# Antibody substitutions against a Cupin 2 barrel domain protein

The binder, an antibody Fv, covered a helical stretch near the C-terminus of a Cupin 2 conserved barrel domain-containing protein, along with the loop that follows. This surface mixes acidic side chains with hydrophobic patches. The light chain lay along the helix, while the heavy chain met its end and the loop. All structures and binding effects described here came from calculation rather than experiment.

Target sequence: MHEPAADMPTVMDTPAATVQQQRDFGDATDFTGFSAERMQFSAGTDIAPLLEGLPDDTCQVPHWGYVLDGAIDVRYSDDTEEVDRAGDLFYWPPGHSVSVEEDSEIILFSPQAEHLAVFEHMASKMEDSDAPSP

Starting design: VH: EVQLVESGPGLVQPSQSLSITCTVSGFSLTNRAVHWVRQSPGKGLEWLGVIYYDDSKMYNAAFISRLSITKDNSKSQVFFKMNSLQPNDTAVYYCDRRRTDNDPFAYWGQGTLVTVSA VL: DVLMTQSPLSLPVSLGDQASISCRSSQTLDPFGEEIKLEWYLQKPGQSPKLLIYKVSNRAYGVPDRFSGSGSGTDFTLKISRVEAEDLGVYYCFQASLPPYTFGGGTKLEIK

A model of the two together, with the target as the first chain:
């Protein structure tokens, strides 16, 4: 799911501060440690080949984030799609894959150990150019 | 036959840069990643980083501020550069190629000793 | 970073003895029940490390069946059923499940 930051509901508006809040923005109940990540994608990047062998060939780690620049094409395991654009907050539930057509940059918050394990899965695909799926 | 051979300077002065070349044979750098590991008396074995077949890189965060790994596919060479060396960087430096499900063999170079003078 | 702790640091044996080496990780290596990339290496004097065991329990090519690996979660074990002279050296565990990859401190297998 995604939402332009400007469209979040206002919950406080005073001369000193304006606060906008989106409730029910994902679920972190089963996770105890988070990493903060800054990702830069070159135009034409598609991570789907690197996710091959995971359930539904997708990342199963929930992510929360913000698009700093560009646009992220997101595909879900239920065959739904979205495009998250600069200025959007997003939540990617388990079962997602991403690609970009243009240079893009995001801030991402992830369950740390779980995302490291996905990074290692992707890295193992890069150990050789013709590695079969596990 | 797969082979990796490290070539380094032997002795480095404090605060200087270290450059090591890993020359590979029996496989192509366009197909396989190459990892770097060092072994020192104080810290034992430490994984330093990797360069993948598509020139993508991952570095150990403890070294990322001073470490650069590059390669020349046509020369079958991987280049390791580390800046601002200190005496505790004295170690044997290895390049290695990890096993994969397609290729069950792990290969390590013989290592090159780098001594940083006190 | 994942800390890999080996015990004992030194393991004196007689030839023909069984040997057991422990490796403990500071956190689980399978947060989603994924395959654990836990490896064991032997380094003989003057040599580079050689892979013995990969993915916890699989012997690398050419490794004798007297070597066996086991474990899960945070606790891993290498066993040698009958120690031979060629088995002497330093054993390292290594994890490649959670970057940055980390080695244990080593266990020296030596004659009593």
């Amino acid at each position: 799911m995604h939402e332009p930051a400007a469209d979040m509901p206002t919950v406080m508006d005073t001369p000193a501060a304006t606060v906008q809040q989106q409730r029910d923005f994902g679920d972190a109940t089963d996770f105890t440690g988070f990493s903060a990540e800054r990702m830069q994608f070159s135009a034409g990047t598609d991570i789907a080949p690197l996710l091959e062998g995971l359930p539904d060939d997708t990342c199963q780690v929930p992510h929360w984030g913000y698009v700093l620049d560009g646009a992220i094409d997101v595909r879900y395991s239920d065959d739904t799609e979205e495009v998250d654009r600069a200025g959007d907050l997003f939540y990617w539930p388990p079962g997602h894959s991403v690609s970009v057509e243009e240079d893009s940059e995001i801030i991402l918050f992830s369950p740390q150990a779980e995302h490291l394990a996905v990074f290692e899965h992707m890295a193992s695909k890069m150990e050789d150019s013709d590695a079969p799926s596990p | 036959e797969v082979q990796l051979v490290e070539s380094g300077p032997g002795l480095v002065q404090p605060s200087q840069s270290l450059s090591i070349t890993c020359t590979v044979s029996g496989f192509s750098l366009t197909n396989r990643a190459v990892h770097w590991v060092r072994q020192s008396p104080g810290k034992g074995l430490e994984w330093l980083g990797v360069i993948y077949y598509d020139d993508s890189k991952m570095y150990n965060a403890a070294f990322i501020s001073r470490l650069s790994i590059t390669k020349d596919n046509s020369k079958s060479q991987v280049f390791f550069k580390m800046n601002s060396l200190q005496p505790n960087d004295t170690a044997v430096y290895y390049c290695d190629r990890r096993r994969t499900d397609n290729d069950p063999f792990a290969y390590w170079g013989q290592g090159t000793l780098v001594t940083v003078s006190a | 970073d994942v800390l890999m702790t080996q015990s004992p640091l030194s393991l004196p044996v007689s030839l023909g003895d069984q040997a057991s080496i422990s490796c403990r990780s500071s956190q689980t290596l399978d947060p989603f029940g994924e395959e654990i990339k836990l490896e064991w290496y032997l380094q003989k004097p003057g040599q580079s490390p050689k892979l013995l065991i990969y993915k916890v329990s699989n012997r690398a090519y050419g490794v004798p069946d007297r070597f066996s690996g086991s474990g899960s979660g945070t606790d891993f074990t290498l066993k040698i059923s009958r120690v031979e002279a060629e088995d002497l050296g330093v054993y390292y565990c290594f994890q490649a499940s959670l970057p940055p990859y980390t080695f244990g401190g080593g266990t020296k297998l030596e004659i009593k």

Binder residues carry H: for the heavy chain or L: for the light chain, and target residues have no prefix. Numbering is sequential along each chain.

## Round 1: H:Asp54 to Arg

Substituting Arg for H:Asp54 greatly reduced predicted binding. The aspartate, in CDR-H2, had only grazed Met126, and the variant could not be placed reliably on the target. The longer side chain or reversed charge may have been responsible, but so faint a contact explained little. The starting sequence remained the working design.

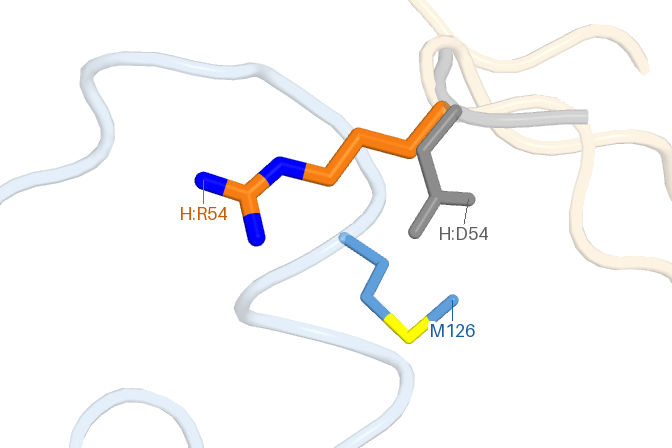
H:Asp54 to Arg near Met126, overlaid on the earlier pose, with the old side chain gray, the new one orange and the target blue. Here and below, any dashes link polar atoms that lie close in one sampled model; the text goes by what most predictions agree on, which may be fewer bonds.

## Round 2: H:Ala33 to Ser and L:Tyr101 to Leu

Together, H:Ala33 to Ser and L:Tyr101 to Leu were strongly disfavored by the calculation and were dropped. H:Ala33 in CDR-H1 had rested against Glu127, their backbones hydrogen bonded, while L:Tyr101 in CDR-L3 had packed and hydrogen bonded with Glu120. No dependable pose emerged. Leucine lacks the hydroxyl that lets tyrosine bond to a carboxylate, a plausible cost, although neither substitution was tested alone.

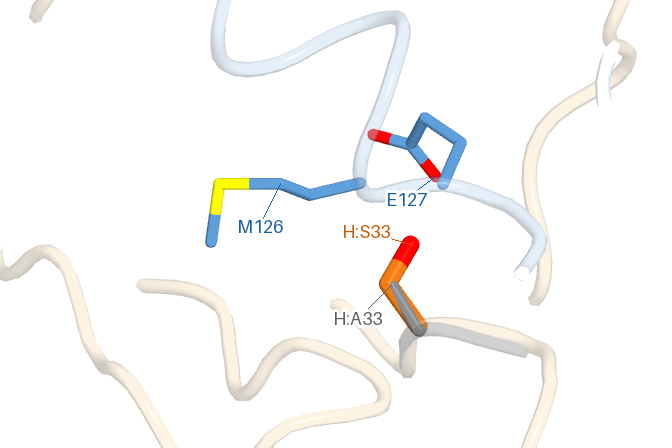
H:Ala33 to Ser beside Met126 and Glu127, overlaid on the earlier pose.

## Round 3: L:Ala96 to Gly

L:Ala96 to Gly left predicted binding essentially unchanged. This CDR-L3 position only brushed Glu120 with either residue, suggesting that the methyl group contributed little. The working design kept alanine.

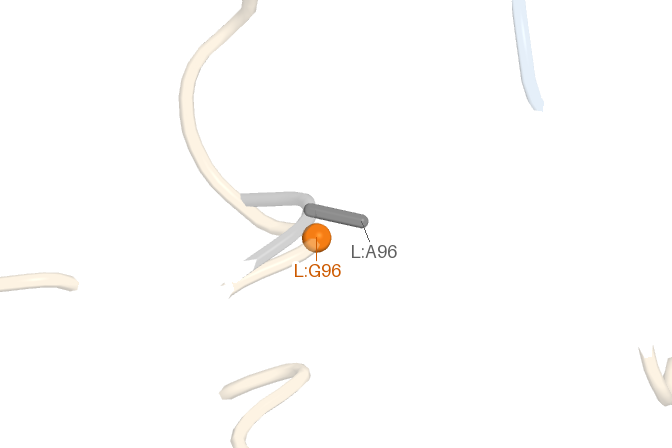
L:Ala96 to Gly, with no target residue near enough to draw.

## Round 4: H:Asn31 to Leu and L:Ser97 to Arg

Predicted binding was far weaker with H:Asn31 to Leu and L:Ser97 to Arg, and neither was kept. H:Asn31 in CDR-H1 had hydrogen bonded to Ser129 through both backbone and side chain. L:Ser97 in CDR-L3 had sat at the fringe of Leu116, Ala117 and Glu120. Losing the amide or crowding the helix with arginine could each have mattered, but the paired change, which gave no trustworthy pose, could not distinguish them.

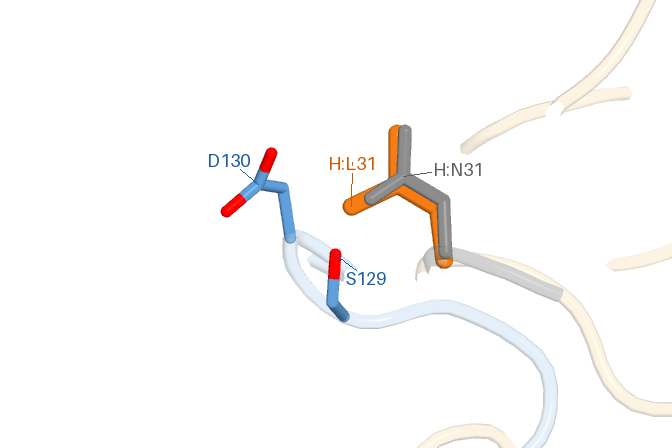
H:Asn31 to Leu near Ser129 and Asp130, overlaid on the earlier pose.

## Round 5: H:Tyr53 to Arg and L:Pro31 to Phe

With H:Tyr53 to Arg and L:Pro31 to Phe, the modelled interface improved, and both entered the working design. In CDR-H2, arginine preserved the tyrosine's packing against Met126, Asp128 and Ser129 and added a hydrogen bond to the Asp128 backbone. In CDR-L1, phenylalanine retained the proline's contacts with Glu114 and Ala117 and also reached Ala113. Its neighbor L:Phe32 gained packing against Leu54, Pro55 and Val118.

A positive hydrogen bond donor plausibly suited the acidic loop, and replacing proline may have let CDR-L1 settle onto the hydrophobic patch. The credit could not be divided between them.

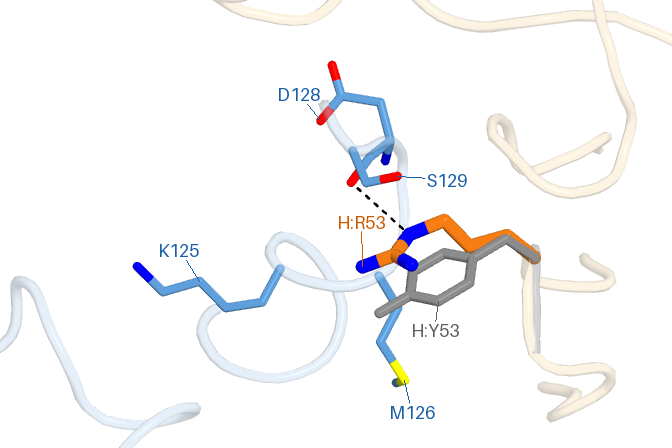
H:Tyr53 to Arg among Lys125, Met126, Asp128 and Ser129, with the old binder overlaid on the new pose.

## Round 6: H:Arg32 to Tyr

H:Arg32 to Tyr was predicted to be harmless but offered no gain, so arginine stayed. Tyrosine at this CDR-H1 position still lay against Asp128 but lacked the hydrogen bond to the Glu127 backbone. A separate contact between H:Ile64 and Pro9 also disappeared. Neither lost interaction appeared essential.

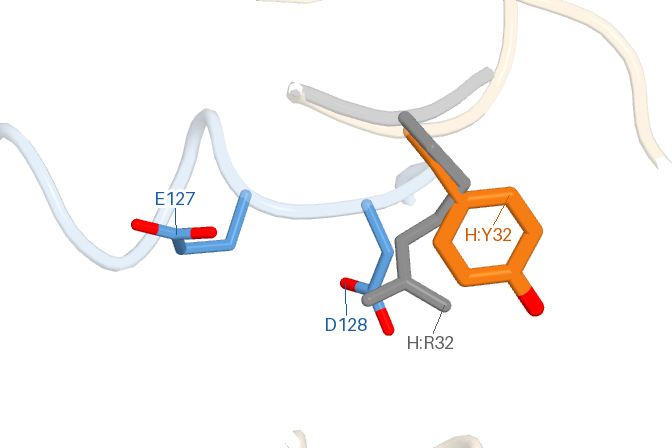
H:Arg32 to Tyr beside Glu127 and Asp128.

## Round 7: L:Glu34 to Trp

The calculation strongly disfavored L:Glu34 to Trp, leaving the working design as it was. The CDR-L1 glutamate had packed against Leu54 and His121 and hydrogen bonded to the histidine. The variant had no convincing placement, perhaps because the rigid indole was too large for that space.

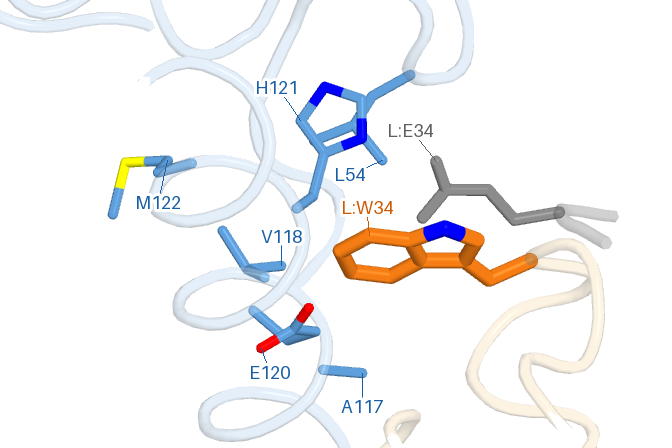
L:Glu34 to Trp near Leu54, Ala117, Val118 and His121, overlaid on the earlier pose.

## Round 8: H:Thr100 to His

H:Thr100 to His reduced predicted binding and was set aside. Like threonine, histidine at this CDR-H3 position touched and hydrogen bonded to Asp128, and it also contacted Glu127. However, the backbone pairings of H:Asn31 with Ser129 and H:Ala33 with Glu127 were lost, as was H:Arg32 packing against Asp128. The larger ring may have pulled the target loop out of register with CDR-H1.

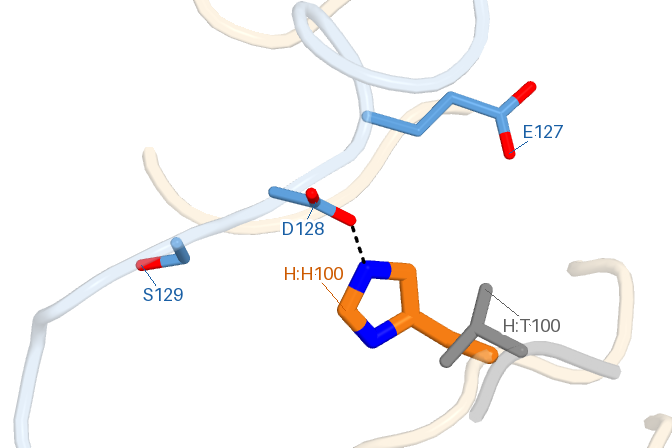
H:Thr100 to His beside Glu127, Asp128 and Ser129.

## Round 9: L:Glu34 to Leu

L:Glu34 to Leu improved predicted binding and joined the working design. Leucine kept the packing against Leu54 and His121 while giving up the hydrogen bond. Elsewhere, H:Ser56 lost contact with Thr14, and H:Ile64 with Pro9 and Thr10. Taken with round 7, this suggested a partly hydrophobic site that preferred a medium nonpolar side chain to a charge but could not fit tryptophan.

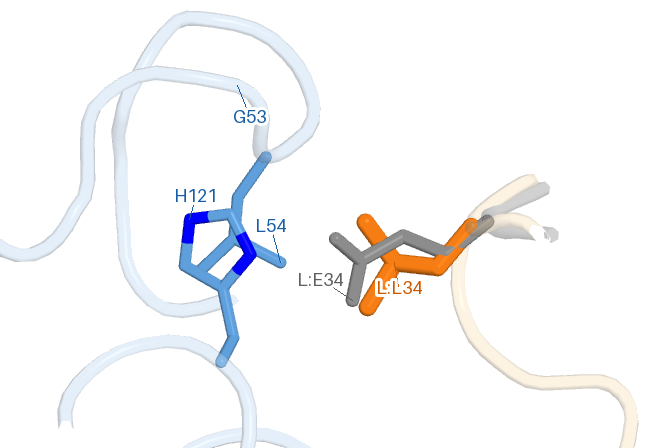
L:Glu34 to Leu beside Gly53, Leu54 and His121.

## Round 10: H:Asn102 to Asp and H:Asp103 to Glu

The CDR-H3 pair H:Asn102 to Asp and H:Asp103 to Glu was predicted to be harmful and was not retained. H:Asn102 had packed and hydrogen bonded with Asp128, whereas aspartate merely skimmed Ser129. H:Asp103 had been marginally in reach of Asp128, and glutamate made no lasting contact. H:Asn31 lost its hold on Ser129 and H:Arg32 its packing against Asp128, although L:Lys37 gained packing against Glu120.

Replacing a hydrogen bond donor with a negative charge beside Asp128 was a likely cause, though it was not isolated.

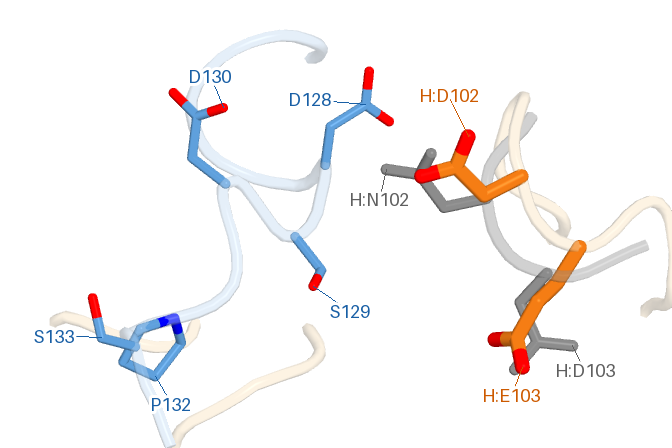
H:Asn102 to Asp and H:Asp103 to Glu near Asp128, Ser129 and Asp130.

## Round 11: L:Pro99 to Phe

Predicted binding was stronger after L:Pro99 to Phe, which was carried forward. The CDR-L3 proline had contacted Leu116 and Glu120. Phenylalanine gave up Leu116, kept Glu120 and reached Phe119 and Ala123. Packing also appeared between L:Lys37 and Glu120, and between L:Leu98 and Ala113. The aromatic ring probably covered the nonpolar side of the helix more fully.

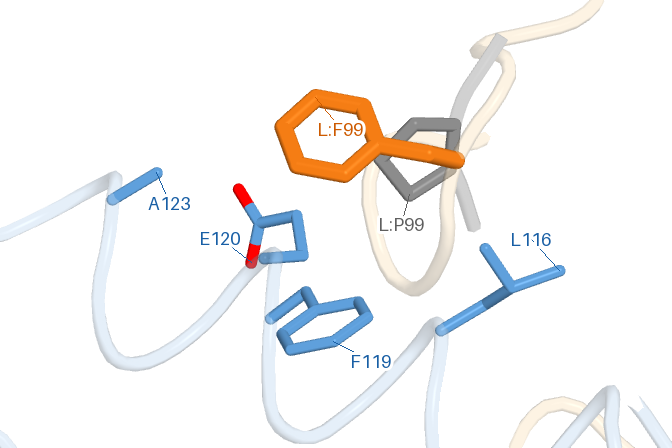
L:Pro99 to Phe among Leu116, Phe119, Glu120 and Ala123.

## Round 12: H:Ala33 to His

With H:Ala33 to His, the modelled interface deteriorated, and alanine was kept. Histidine packed against Met126 as well as Glu127 and hydrogen bonded to the Ala123 backbone. Its own backbone still bonded to Glu127, but the backbone-to-backbone pairing was gone. H:Asn31 again parted from Ser129, and H:Arg32 from Asp128, while H:Asp101 came close to the like-charged Asp128.

New hydrogen bonds from H:Asn102 to the Asp128 backbone and from L:Lys37 to Ser124 did not compensate. As in round 8, added bulk seemed to displace the target loop.

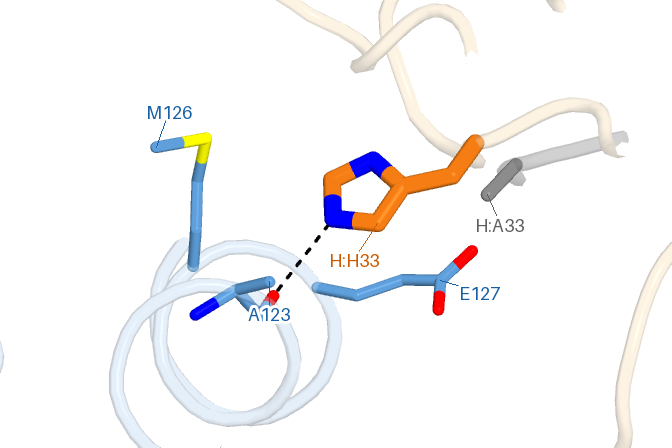
H:Ala33 to His beside Ala123, Met126 and Glu127.

## Round 13: H:Asn31 to Tyr

After H:Asn31 to Tyr, predicted binding was about the same, and the working design kept asparagine. Both residues lay against Ser129 and paired with its backbone, so side chain identity seemed secondary here. This cast some suspicion on L:Ser97 to Arg in round 4, without clearing the leucine.

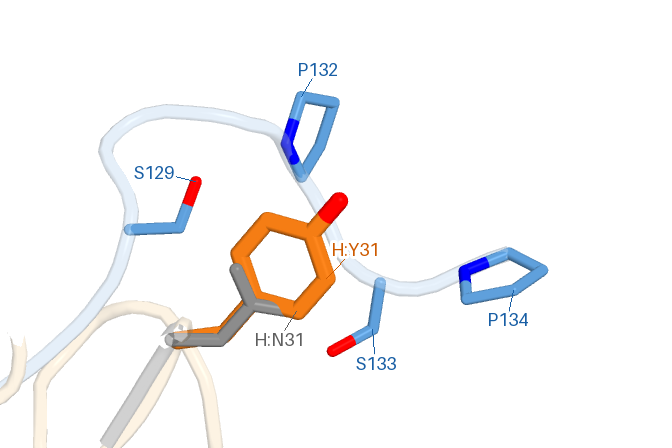
H:Asn31 to Tyr near Ser129, Pro132, Ser133 and Pro134.

## Round 14: H:Tyr52 to Asp and L:Phe99 to Val

Combining H:Tyr52 to Asp with L:Phe99 to Val sharply reduced predicted binding, and both were discarded. H:Tyr52 in CDR-H2 had covered Ala123 and Met126, while L:Phe99 had covered Phe119, Glu120 and Ala123. The variant could not be positioned with confidence. Stripping both rings from this largely hydrophobic patch probably caused the loss, though their separate shares were unknown.

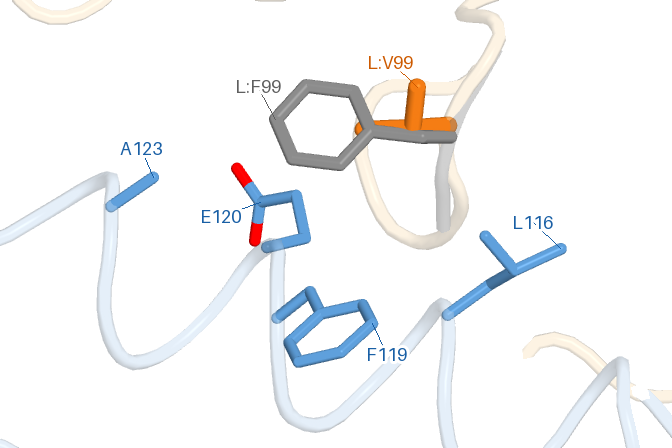
L:Phe99 to Val near Leu116, Phe119, Glu120 and Ala123, overlaid on the earlier pose.

## The final design

The best design came from round 11 and carried H:Tyr53 to Arg, L:Pro31 to Phe, L:Glu34 to Leu and L:Pro99 to Phe. Its predicted binding was far stronger than that of the starting design, and its interface was modelled with confidence.

Final design: VH: EVQLVESGPGLVQPSQSLSITCTVSGFSLTNRAVHWVRQSPGKGLEWLGVIYRDDSKMYNAAFISRLSITKDNSKSQVFFKMNSLQPNDTAVYYCDRRRTDNDPFAYWGQGTLVTVSA VL: DVLMTQSPLSLPVSLGDQASISCRSSQTLDFFGLEIKLEWYLQKPGQSPKLLIYKVSNRAYGVPDRFSGSGSGTDFTLKISRVEAEDLGVYYCFQASLFPYTFGGGTKLEIK

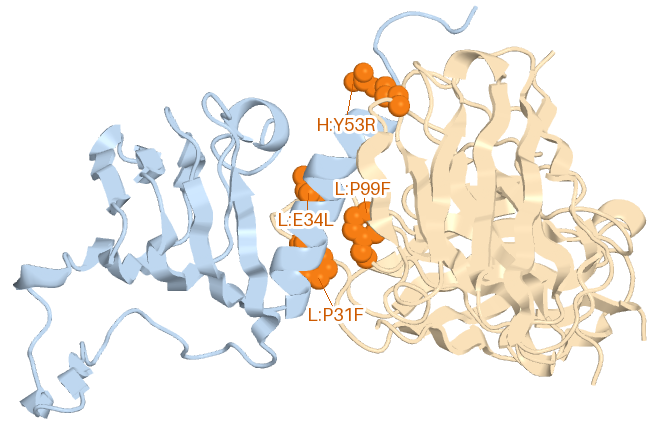
The final complex, with the target pale blue, the binder pale orange and the side chains that differ from the start as orange spheres.

## What the predictions favored

Along the helix and the adjacent patch around Leu54, the predictions favored hydrophobic side chains of fitting size. L:Phe31 and L:Leu98 lay around Ala117, L:Phe32 spanned Leu54, Val61 and Val118, and the medium-sized L:Leu34 met Leu54 and His121. The rings of L:Phe99 and H:Tyr52 covered the strip from Phe119 to Met126.

At the acidic residues, the favored designs offered hydrogen bond donors or positive charges: L:Lys37 and L:Tyr101 for Glu120, H:His35 for Glu127, and H:Arg32, H:Thr100 and H:Asn102 for Asp128. H:Arg53 bonded to the nearby target backbone. Backbone pairing of H:Ala33 with Glu127 and H:Asn31 with Ser129 appeared central and went with compact residues at H:33 and H:100, whereas H:31 and H:32 each tolerated tyrosine.

The calculation disfavored histidine at H:33 or H:100, tryptophan at L:34 and arginine at H:54. Paired substitutions also argued, less directly, against placing an acid beside Asp128, crowding L:97, or removing the aromatic residues at H:52, L:99 and L:101. Extra side chain contacts did not improve predicted binding when they came at the cost of the backbone pairing.